# Mutating a minibinder against fission yeast Translation machinery-associated protein 22

The surface covered by this binder lay near the N-terminus of Translation machinery-associated protein 22 from Schizosaccharomyces pombe, where a loop and a short helix presented hydrophobic side chains bordered by glutamates. All structures and binding effects described here were predicted by computation, and none was measured.

Target sequence: MASQTIPKLKSVLYCDVCTLPVEYCEFEGTLKKCKEWLKSSHPDVYDKLYGEQDLSKDLENTLNVSGTKDSNAEEQPAKLTKEEKRVEREEAKRMASKVLIKTIERTKRKRVTTVQGLDAFGIETKKAAKMLANKFATGASVTKTADKKDEIVVQGDLNYDIFDFILEKFKEVPEDNIKIVEDTKSKKKQ

Starting minibinder, 81 residues: SYEIERMLIELIRLARREGMSYARRRMEEMLEGGAYEYMSEEEWRSSMKRIYYMFKNGPRLRREMKELIRVYAEYLVRRNH

Here is the predicted structure of the unmutated complex.
């Protein structure tokens, strides 16, 4: 938890690690490195943001480390990108199990939001469609894609709302596996 | 705050349609005009955090949201000066 006390600076101080203003480093998964950088680079700002909390955490860290992540911060799977080859393979694998949320402009001059991929996570698509229709008080139906996968079509421009709903209701779907895809109807420049 | 979150989402959509520079200027104008002035920094922080995590799996959307966070931080420094 970052301190609510913001130093009185004439300009914003940006972190060299995550590029966000230093009071927002917790938004990134690199907070530990961000704090190390800040402590060495701007110790007075570090003290204002984390001073009292870090002292307490240092004492508890001694006790906590044994139990929580023996699997290690070093589980970062090698920072070295072995070039685009690994990236391409990782992308292909991740797409095998993704929930895709798309907004499409359709008939009646209205937008619909489609949801694909819930069945890959063991979710009954018809039940999910009913839950979405009930939650958002709108029409929702199930169709089949060309790949014989179920797709839910929900009336309305609800892609971010459906994203939240899936995270809340379907814990079997990791956040990393949900992708919002906008403008699938046209790739034209304006 | 739901209101801040909706505004951030609309700014991201504006950035995708009209460009990030336009969206930044729009946000700056709203903030300088007093929009959401009653919201605490903590409300802003939690709203920005929620939207940022919503876009975390989209590298382009994440970059765009980082720009909006920077606009807010720059505004706070000016307001508190």
């Amino acid at each position: 938890m970052a301190s609510q006390t913001i130093p009185k600076l004439k300009s914003v101080l940006y972190c060299d690690v995550c590029t966000l203003p230093v009071e927002y480093c917790e938004f990134e998964g690199t907070l530990k490195k961000c704090k190390e950088w800040l402590k060495s680079s701007h110790p007075d700002v570090y003290d204002k943001l984390y001073g009292e909390q870090d002292l307490s955490k240092d004492l508890e860290n001694t006790l906590n480390v044994s139990g929580t992540k023996d699997s290690n911060a070093e589980e970062q799977p090698a920072k070295l990108t072995k070039e685009e080859k690994r990236v391409e393979r990782e992308e292909a694998k991740r797409m095998a199990s993704k929930v895709l949320i798309k907004t499409i402009e359709r008939t009646k001059r209205k937008r619909v939001t489609t949801v694909q991929g819930l069945d890959a996570f063991g979710i009954e698509t018809k039940k999910a469609a009913k839950m979405l229709a009930n939650k958002f008080a709108t029409g929702a139906s199930v169709t089949k894609t060309a790949d014989k996968k179920d797709e839910i079509v929900v009336q309305g421009d609800l892609n971010y709302d459906i994203f939240d709903f899936i995270l809340e209701k379907f814990k079997e779907v990791p956040e990393d596996n949900i992708k919002i895809v906008e403008d699938t109807k046209s790739k034209k420049k304006q | 705050s739901y209101e801040i979150e909706r505004m951030l989402i609309e700014l991201i959509r504006l950035a995708r349609r009209e460009g990030m520079s336009y969206a930044r200027r729009r946000m700056e104008e709203m903030l300088e005009g007093g929009a959401y002035e009653y919201m605490s920094e903590e409300e802003w922080r939690s709203s920005m955090k929620r939207i940022y995590y919503m876009f975390k799996n989209g590298p382009r959307l994440r970059r765009e949201m980082k720009e909006l966070i920077r606009v807010y931080a720059e505004y706070l420094v000016r307001r508190n000066h």

At the start, the binder's helix 3 lay across target Tyr24 and Phe27, while its helix 4 followed the target loop containing Val12, Tyr14 and Thr19. Every mutation below was made in the binder, and each variant was built on and compared with the best design so far.

## 1. p.Arg45Ile and p.Glu74Trp

This pair was predicted to diminish binding greatly and was dropped. Binder Arg45 had formed a salt bridge with target Glu26 and a hydrogen bond to the target's Glu23 backbone, while binder Glu74 had hydrogen-bonded to target Tyr14. Hydrophobic replacements probably disrupted these polar contacts, but the variant could not be placed reliably, and neither mutation was tested alone.

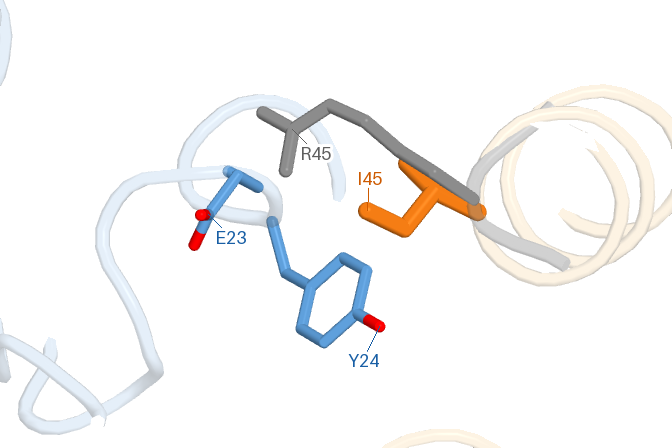
The p.Arg45Ile site with target Glu23 and Tyr24, showing the old side chain in gray, the new one in orange and target residues in blue. Each close-up shows one of several predicted models, with close polar atoms joined by dashes; some don't hold up in repeat predictions, and the text doesn't count them.

## 2. p.Arg16His

The variant was slightly superior by the score and became the best design so far. Neither arginine nor histidine at this helix 1 position held a consistent contact with the target. The binder shifted, but the contacts did not explain the gain.

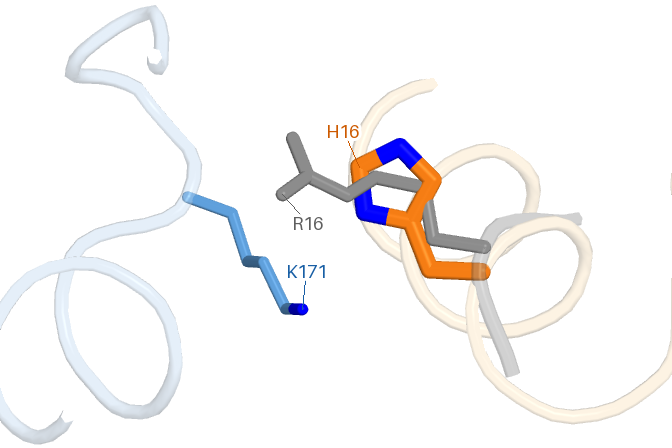
The p.Arg16His site with target Lys171.

## 3. p.His16Arg and p.Tyr53Arg

Predicted binding stayed about level, and the pair was not kept. In a shifted pose, the restored Arg16 formed a salt bridge with target Asp176 but also approached the target's positive Lys98 and Lys179. On helix 3, Arg53 lost the tyrosine's packing against target Phe27. Gains and losses may have cancelled.

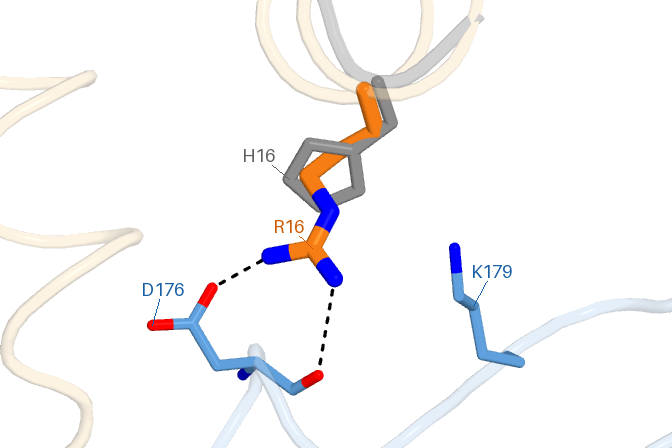
The p.His16Arg mutation beside target Asp176 and Lys179.

## 4. p.Tyr52Trp

The modelled interface deteriorated, so Tyr52 stayed. This helix 3 tyrosine had rested against target Phe27 and Glu28 and hydrogen-bonded to the glutamate. Tryptophan kept the packing but bonded to the Phe27 backbone instead. The binder moved, and its Arg45 and Tyr53 lost contact with target Phe27, suggesting that the larger ring displaced its neighbours.

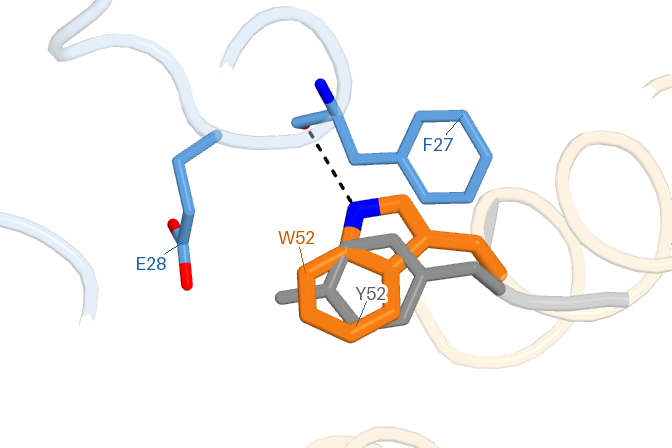
The p.Tyr52Trp mutation with target Phe27 and Glu28.

## 5. p.Ile9Arg, p.Phe55Leu, p.Gly58His and p.Leu76Lys

Together these were predicted to boost binding, and all four were carried forward. On helix 1, where Ile9 had lacked a stable partner, Arg9 formed a salt bridge with target Glu91 and lay against target Met95. Binder Leu55 also settled onto that methionine, which phenylalanine had only grazed, and His58 in the binder's loop reached target Ala92.

On helix 4, Lys76 replaced a marginal leucine contact with a salt bridge to target Glu23 and a hydrogen bond to target Tyr24. Engaging a second target helix plausibly helped, although no single mutation could be credited.

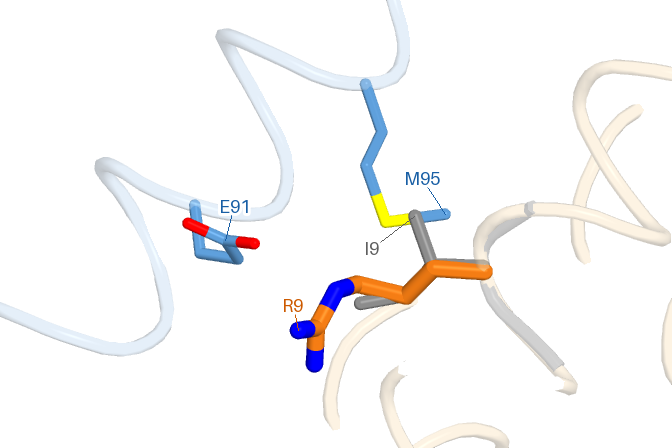
The p.Ile9Arg mutation with target Glu91 and Met95.

## 6. p.His81Gln

This mutation was expected to make little difference and was left out. The binder's C-terminal histidine had leaned on target Lys10. Glutamine preserved that contact and added a hydrogen bond to the lysine's backbone. At a flexible chain end, such a bond may barely repay the cost of displacing water.

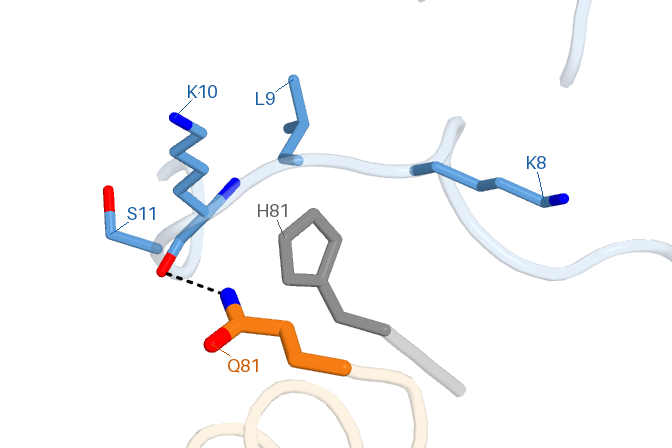
The p.His81Gln mutation alongside target Lys8, Leu9, Lys10 and Ser11.

## 7. p.Tyr53Ile and p.Arg70Leu

The pair was inferior by the score and was discarded. Binder position 53 only brushed the target with either residue. On helix 4, Arg70 had hydrogen-bonded to both the backbone and side chain of target Thr19, whereas leucine offered only packing against target Tyr14 and Pro21. Binder Lys66 also lost its salt bridge to target Glu28. The missing polar contacts were a plausible cause, though the mutations were not separated.

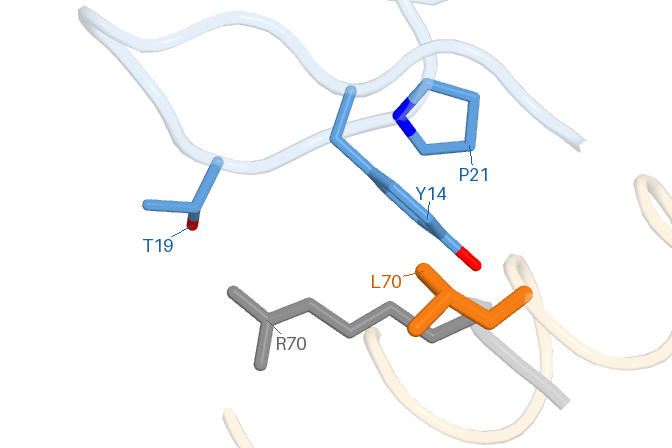
The p.Arg70Leu mutation among target Tyr14, Thr19 and Pro21.

## 8. p.Lys56Arg and p.His81Gln

The modelled interface improved slightly, and both mutations joined the best design so far. In the loop after helix 3, Arg56 formed a salt bridge with target Glu88, where lysine had made no lasting contact. Binder Gln81 hydrogen-bonded to the backbone of target Leu9 and Lys10. Since the glutamine alone had changed little, the gain probably depended on arginine's longer reach, by itself or in combination with Gln81.

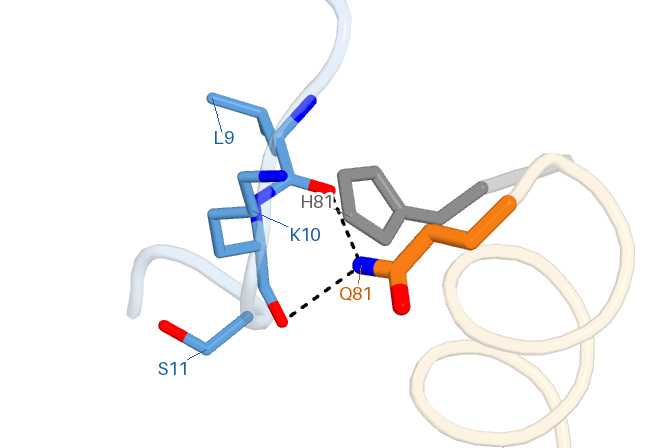
The p.His81Gln mutation with target Leu9, Lys10 and Ser11.

## 9. p.His16Arg, p.Arg17Glu, p.Met54Phe and p.Lys76Phe

This set was expected to hurt binding severely and was rejected. Binder positions 16 and 17 had lacked stable contacts, but Met54 on helix 3 had fitted against target Glu88, Glu91 and Ala92, and binder Lys76 had bonded to target Glu23 and Tyr24. A rigid phenylalanine might have suited either site poorly. With no dependable model of the complex, the cause remained open.

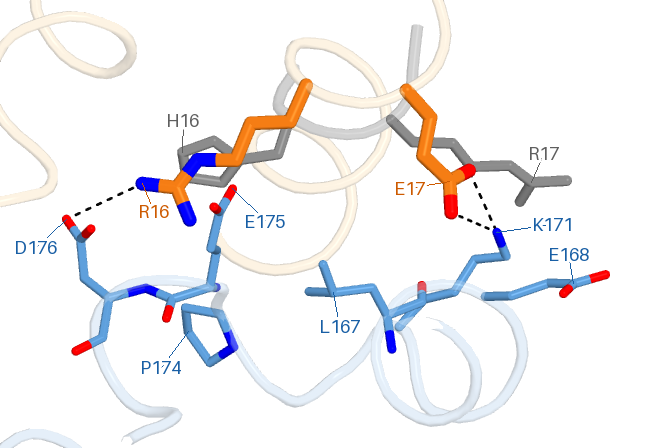
The p.Arg17Glu and p.His16Arg sites with target residues including Lys171, Glu175 and Asp176.

## 10. p.Ile12Met

The variant was roughly equal by the score, and Ile12 was retained. Both side chains reached from helix 1 to target Met95, suggesting that either hydrophobic shape could serve. The salt bridge from binder Arg9 to target Glu91 disappeared without an evident net cost.

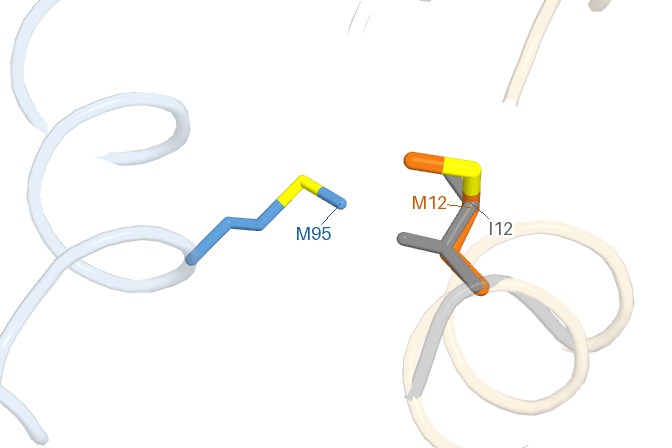
The p.Ile12Met mutation next to target Met95.

## 11. p.Arg17Ala, p.Leu55Tyr, p.His58Phe and p.Arg60Tyr

These mutations were predicted to diminish binding, and none was kept. Binder Tyr55 gave up leucine's contact with target Met95, and position 58 moved from target Ala92 and Ala96 to target Glu91, Arg94 and Glu172. Binder positions 17 and 60 made little or no contact before or after. As the pose changed, binder Ile12 also left target Met95, so the added aromatic bulk may have unseated this patch.

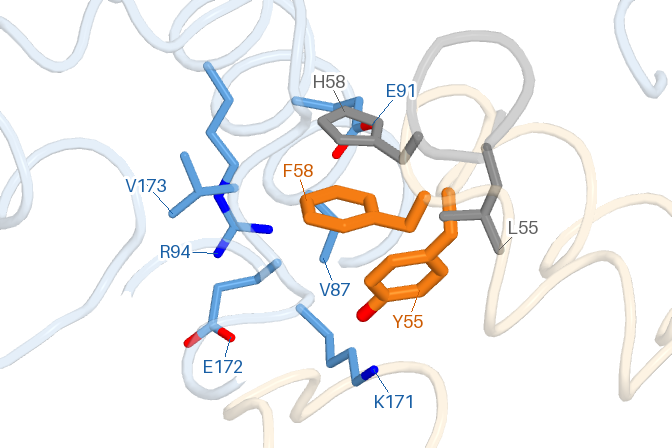
The p.His58Phe and p.Leu55Tyr mutations with target residues including Val87, Glu91, Arg94 and Glu172.

## 12. p.His16Glu and p.Val77Glu

The modelled interface deteriorated, and the pair was set aside. Binder position 16 still had no regular partner. On helix 4, Glu77 kept valine's packing against target Ser11 and Val12 and added a bond to the target's Lys10 backbone. However, the binder shifted, losing the Arg9 salt bridge and the Ile12 contact with target Met95. Those distant losses may have outweighed the local gain.

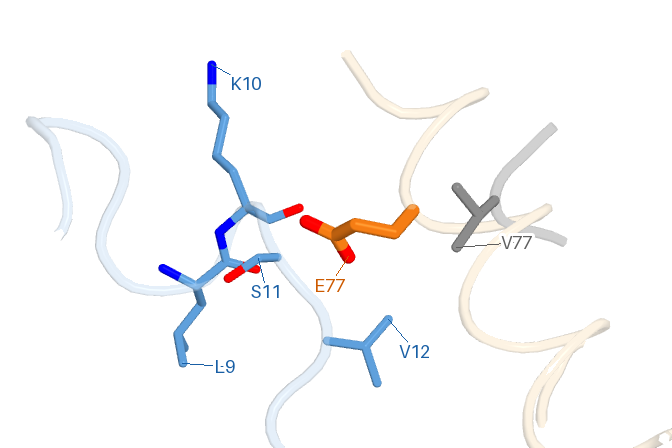
The p.Val77Glu mutation along target Leu9, Lys10, Ser11 and Val12.

## 13. p.Arg17Glu

Reversing this charge left predicted binding essentially unchanged, so Arg17 stayed. The arginine had held no persistent contact, and glutamate merely skimmed target Lys98, Asp176 and Lys179. This made the mutation unlikely to explain variant 9 on its own.

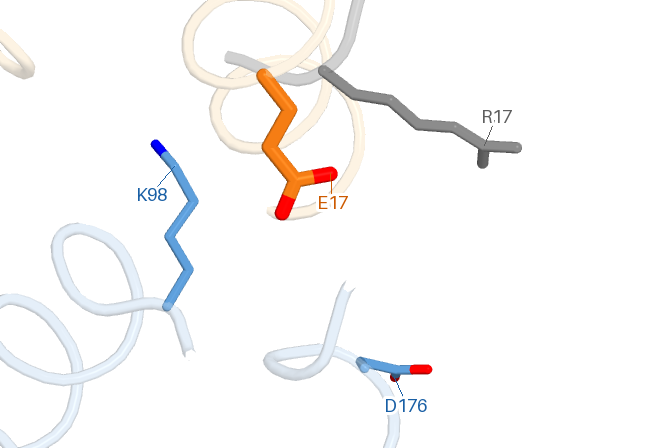
The p.Arg17Glu site with target Lys98 and Asp176.

## 14. p.Tyr53Phe and p.Arg70Ser

The combination was expected to hurt binding and was not adopted. Binder Phe53 lost the contacts that tyrosine had by then made with target Gln76 and Pro77. Binder Ser70 hydrogen-bonded to target Tyr14 but no longer to target Thr19. As in variant 7, this pointed to a need for a long hydrogen-bond donor at position 70, although position 53 had changed both times.

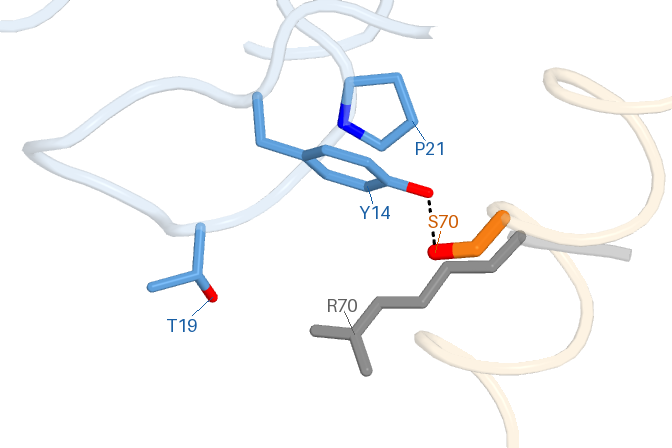
The p.Arg70Ser mutation with target Tyr14, Thr19 and Pro21.

## 15. p.Arg17Ser and p.Met54Thr

This variant was comparable by the score and was not carried forward. Binder position 17 remained without a stable contact, while Thr54 touched the same target residues as methionine had: Glu88, Glu91 and Ala92. The site apparently accepted a smaller, more polar side chain, even though the binder shifted and lost some packing on target Met95.

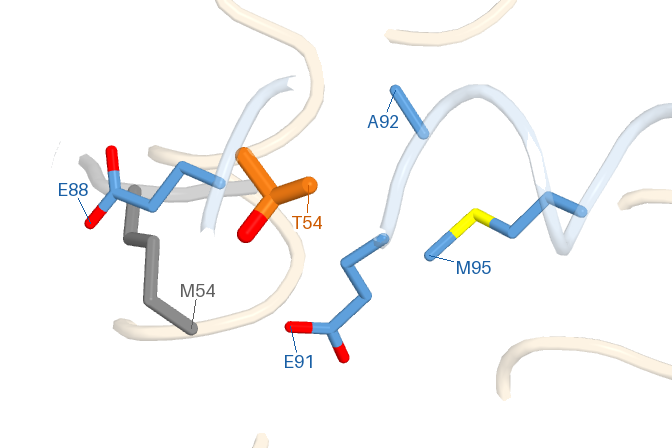
The p.Met54Thr mutation facing target Glu88, Glu91, Ala92 and Met95.

## 16. p.Ala73Met and p.Val77Thr

These helix 4 mutations were far inferior by the score and were dropped. Binder Ala73 had sat against target Val12 and Pro21, and methionine extended further, to target Glu23 and Tyr24. Binder Thr77 lost valine's contact with target Val12, and the altered pose cost the Arg9 salt bridge and the Ile12 packing. Methionine may have wedged the helix out of a close fit, but the more polar threonine could also have contributed.

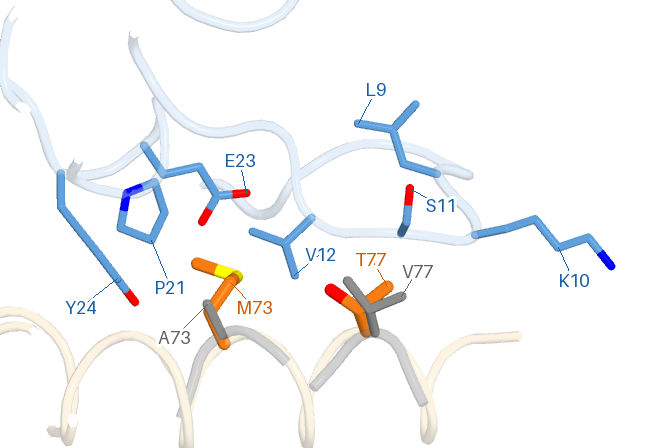
The p.Ala73Met and p.Val77Thr mutations with target residues including Val12, Pro21, Glu23 and Tyr24.

## 17. p.His16Lys, p.Arg17His, p.Tyr52Met and p.Gln81Leu

The set was predicted to diminish binding and was not retained. Binder Met52 still touched target Phe27 but lost tyrosine's packing and hydrogen bond with target Glu28. Binder Leu81 likewise could not reproduce glutamine's bonds to the target backbone. On helix 1, Lys16 approached the like charge of target Lys98, while His17 gained hydrogen bonds to target Lys98 and Asp176. Those new bonds apparently did not offset the other changes.

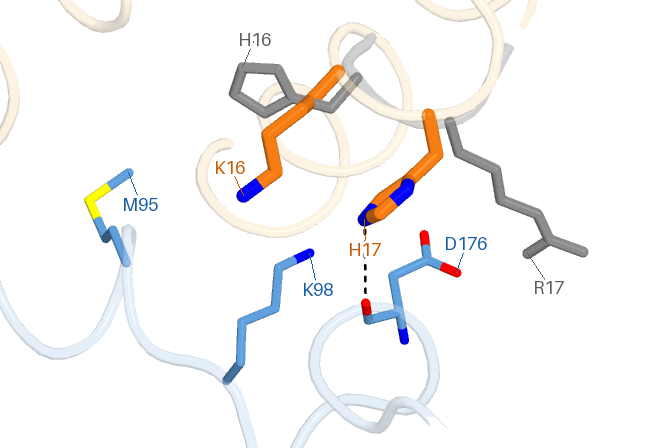
The p.Arg17His and p.His16Lys mutations with target Met95, Lys98 and Asp176.

## 18. p.Lys76Tyr

The modelled interface held about steady, and Lys76 remained. Tyrosine exchanged lysine's bonds to target Glu23 and Tyr24 for packing against target Ile6 in a shifted pose. The salt bridge therefore seemed replaceable, and an aromatic ring here was not an obvious explanation for variant 9.

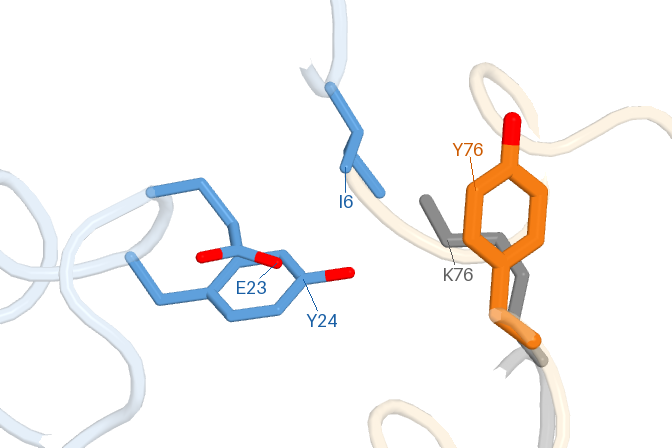
The p.Lys76Tyr mutation with target Ile6, Glu23 and Tyr24.

## The best design and what the target favored

Variant 8 was the best design overall and was far superior to the start by the score. It carried p.Ile9Arg, p.Arg16His, p.Phe55Leu, p.Lys56Arg, p.Gly58His, p.Leu76Lys and p.His81Gln.

Final sequence: SYEIERMLRELIRLAHREGMSYARRRMEEMLEGGAYEYMSEEEWRSSMKRIYYMLRNHPRLRREMKELIRVYAEYKVRRNQ

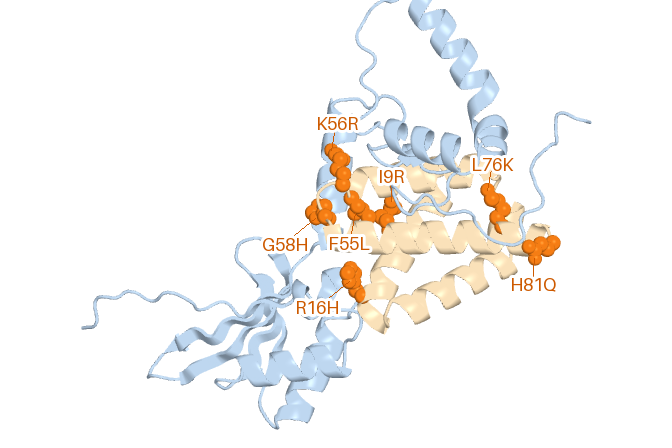
The whole final complex, with the target in pale blue, the binder in pale orange and side chains that differ from the start as orange spheres.

The predictions favored a hydrophobic centre with a polar rim. Binder Met48 and Ile69 covered target Tyr24 and Phe27, while binder Arg45, Lys49, Arg62 and Lys66 paired with target Glu26 or Glu28. Of those binder residues, only Arg45 was ever mutated. The preferred designs also kept Tyr52, Arg70 and Glu74, which hydrogen-bonded to target Glu28, Thr19 and Tyr14 respectively, and small nonpolar residues at binder positions 73 and 77 against target Val12.

On the second target helix, the predictions favored arginines at binder positions 9 and 56 facing target Glu91 and Glu88, nonaromatic hydrophobic residues at binder positions 12 and 55 against target Met95, and binder His58 over target Ala92 and Ala96. Binder positions 17, 54 and 76 tolerated some variety.

Because many mutations were tested in groups, the cautions are mostly inferences. The models favored avoiding extra bulk at binder positions 52, 55 and 73, polar replacements for Val77, and side chains that gave up the hydrogen bonds made from positions 45, 52, 70 and 74.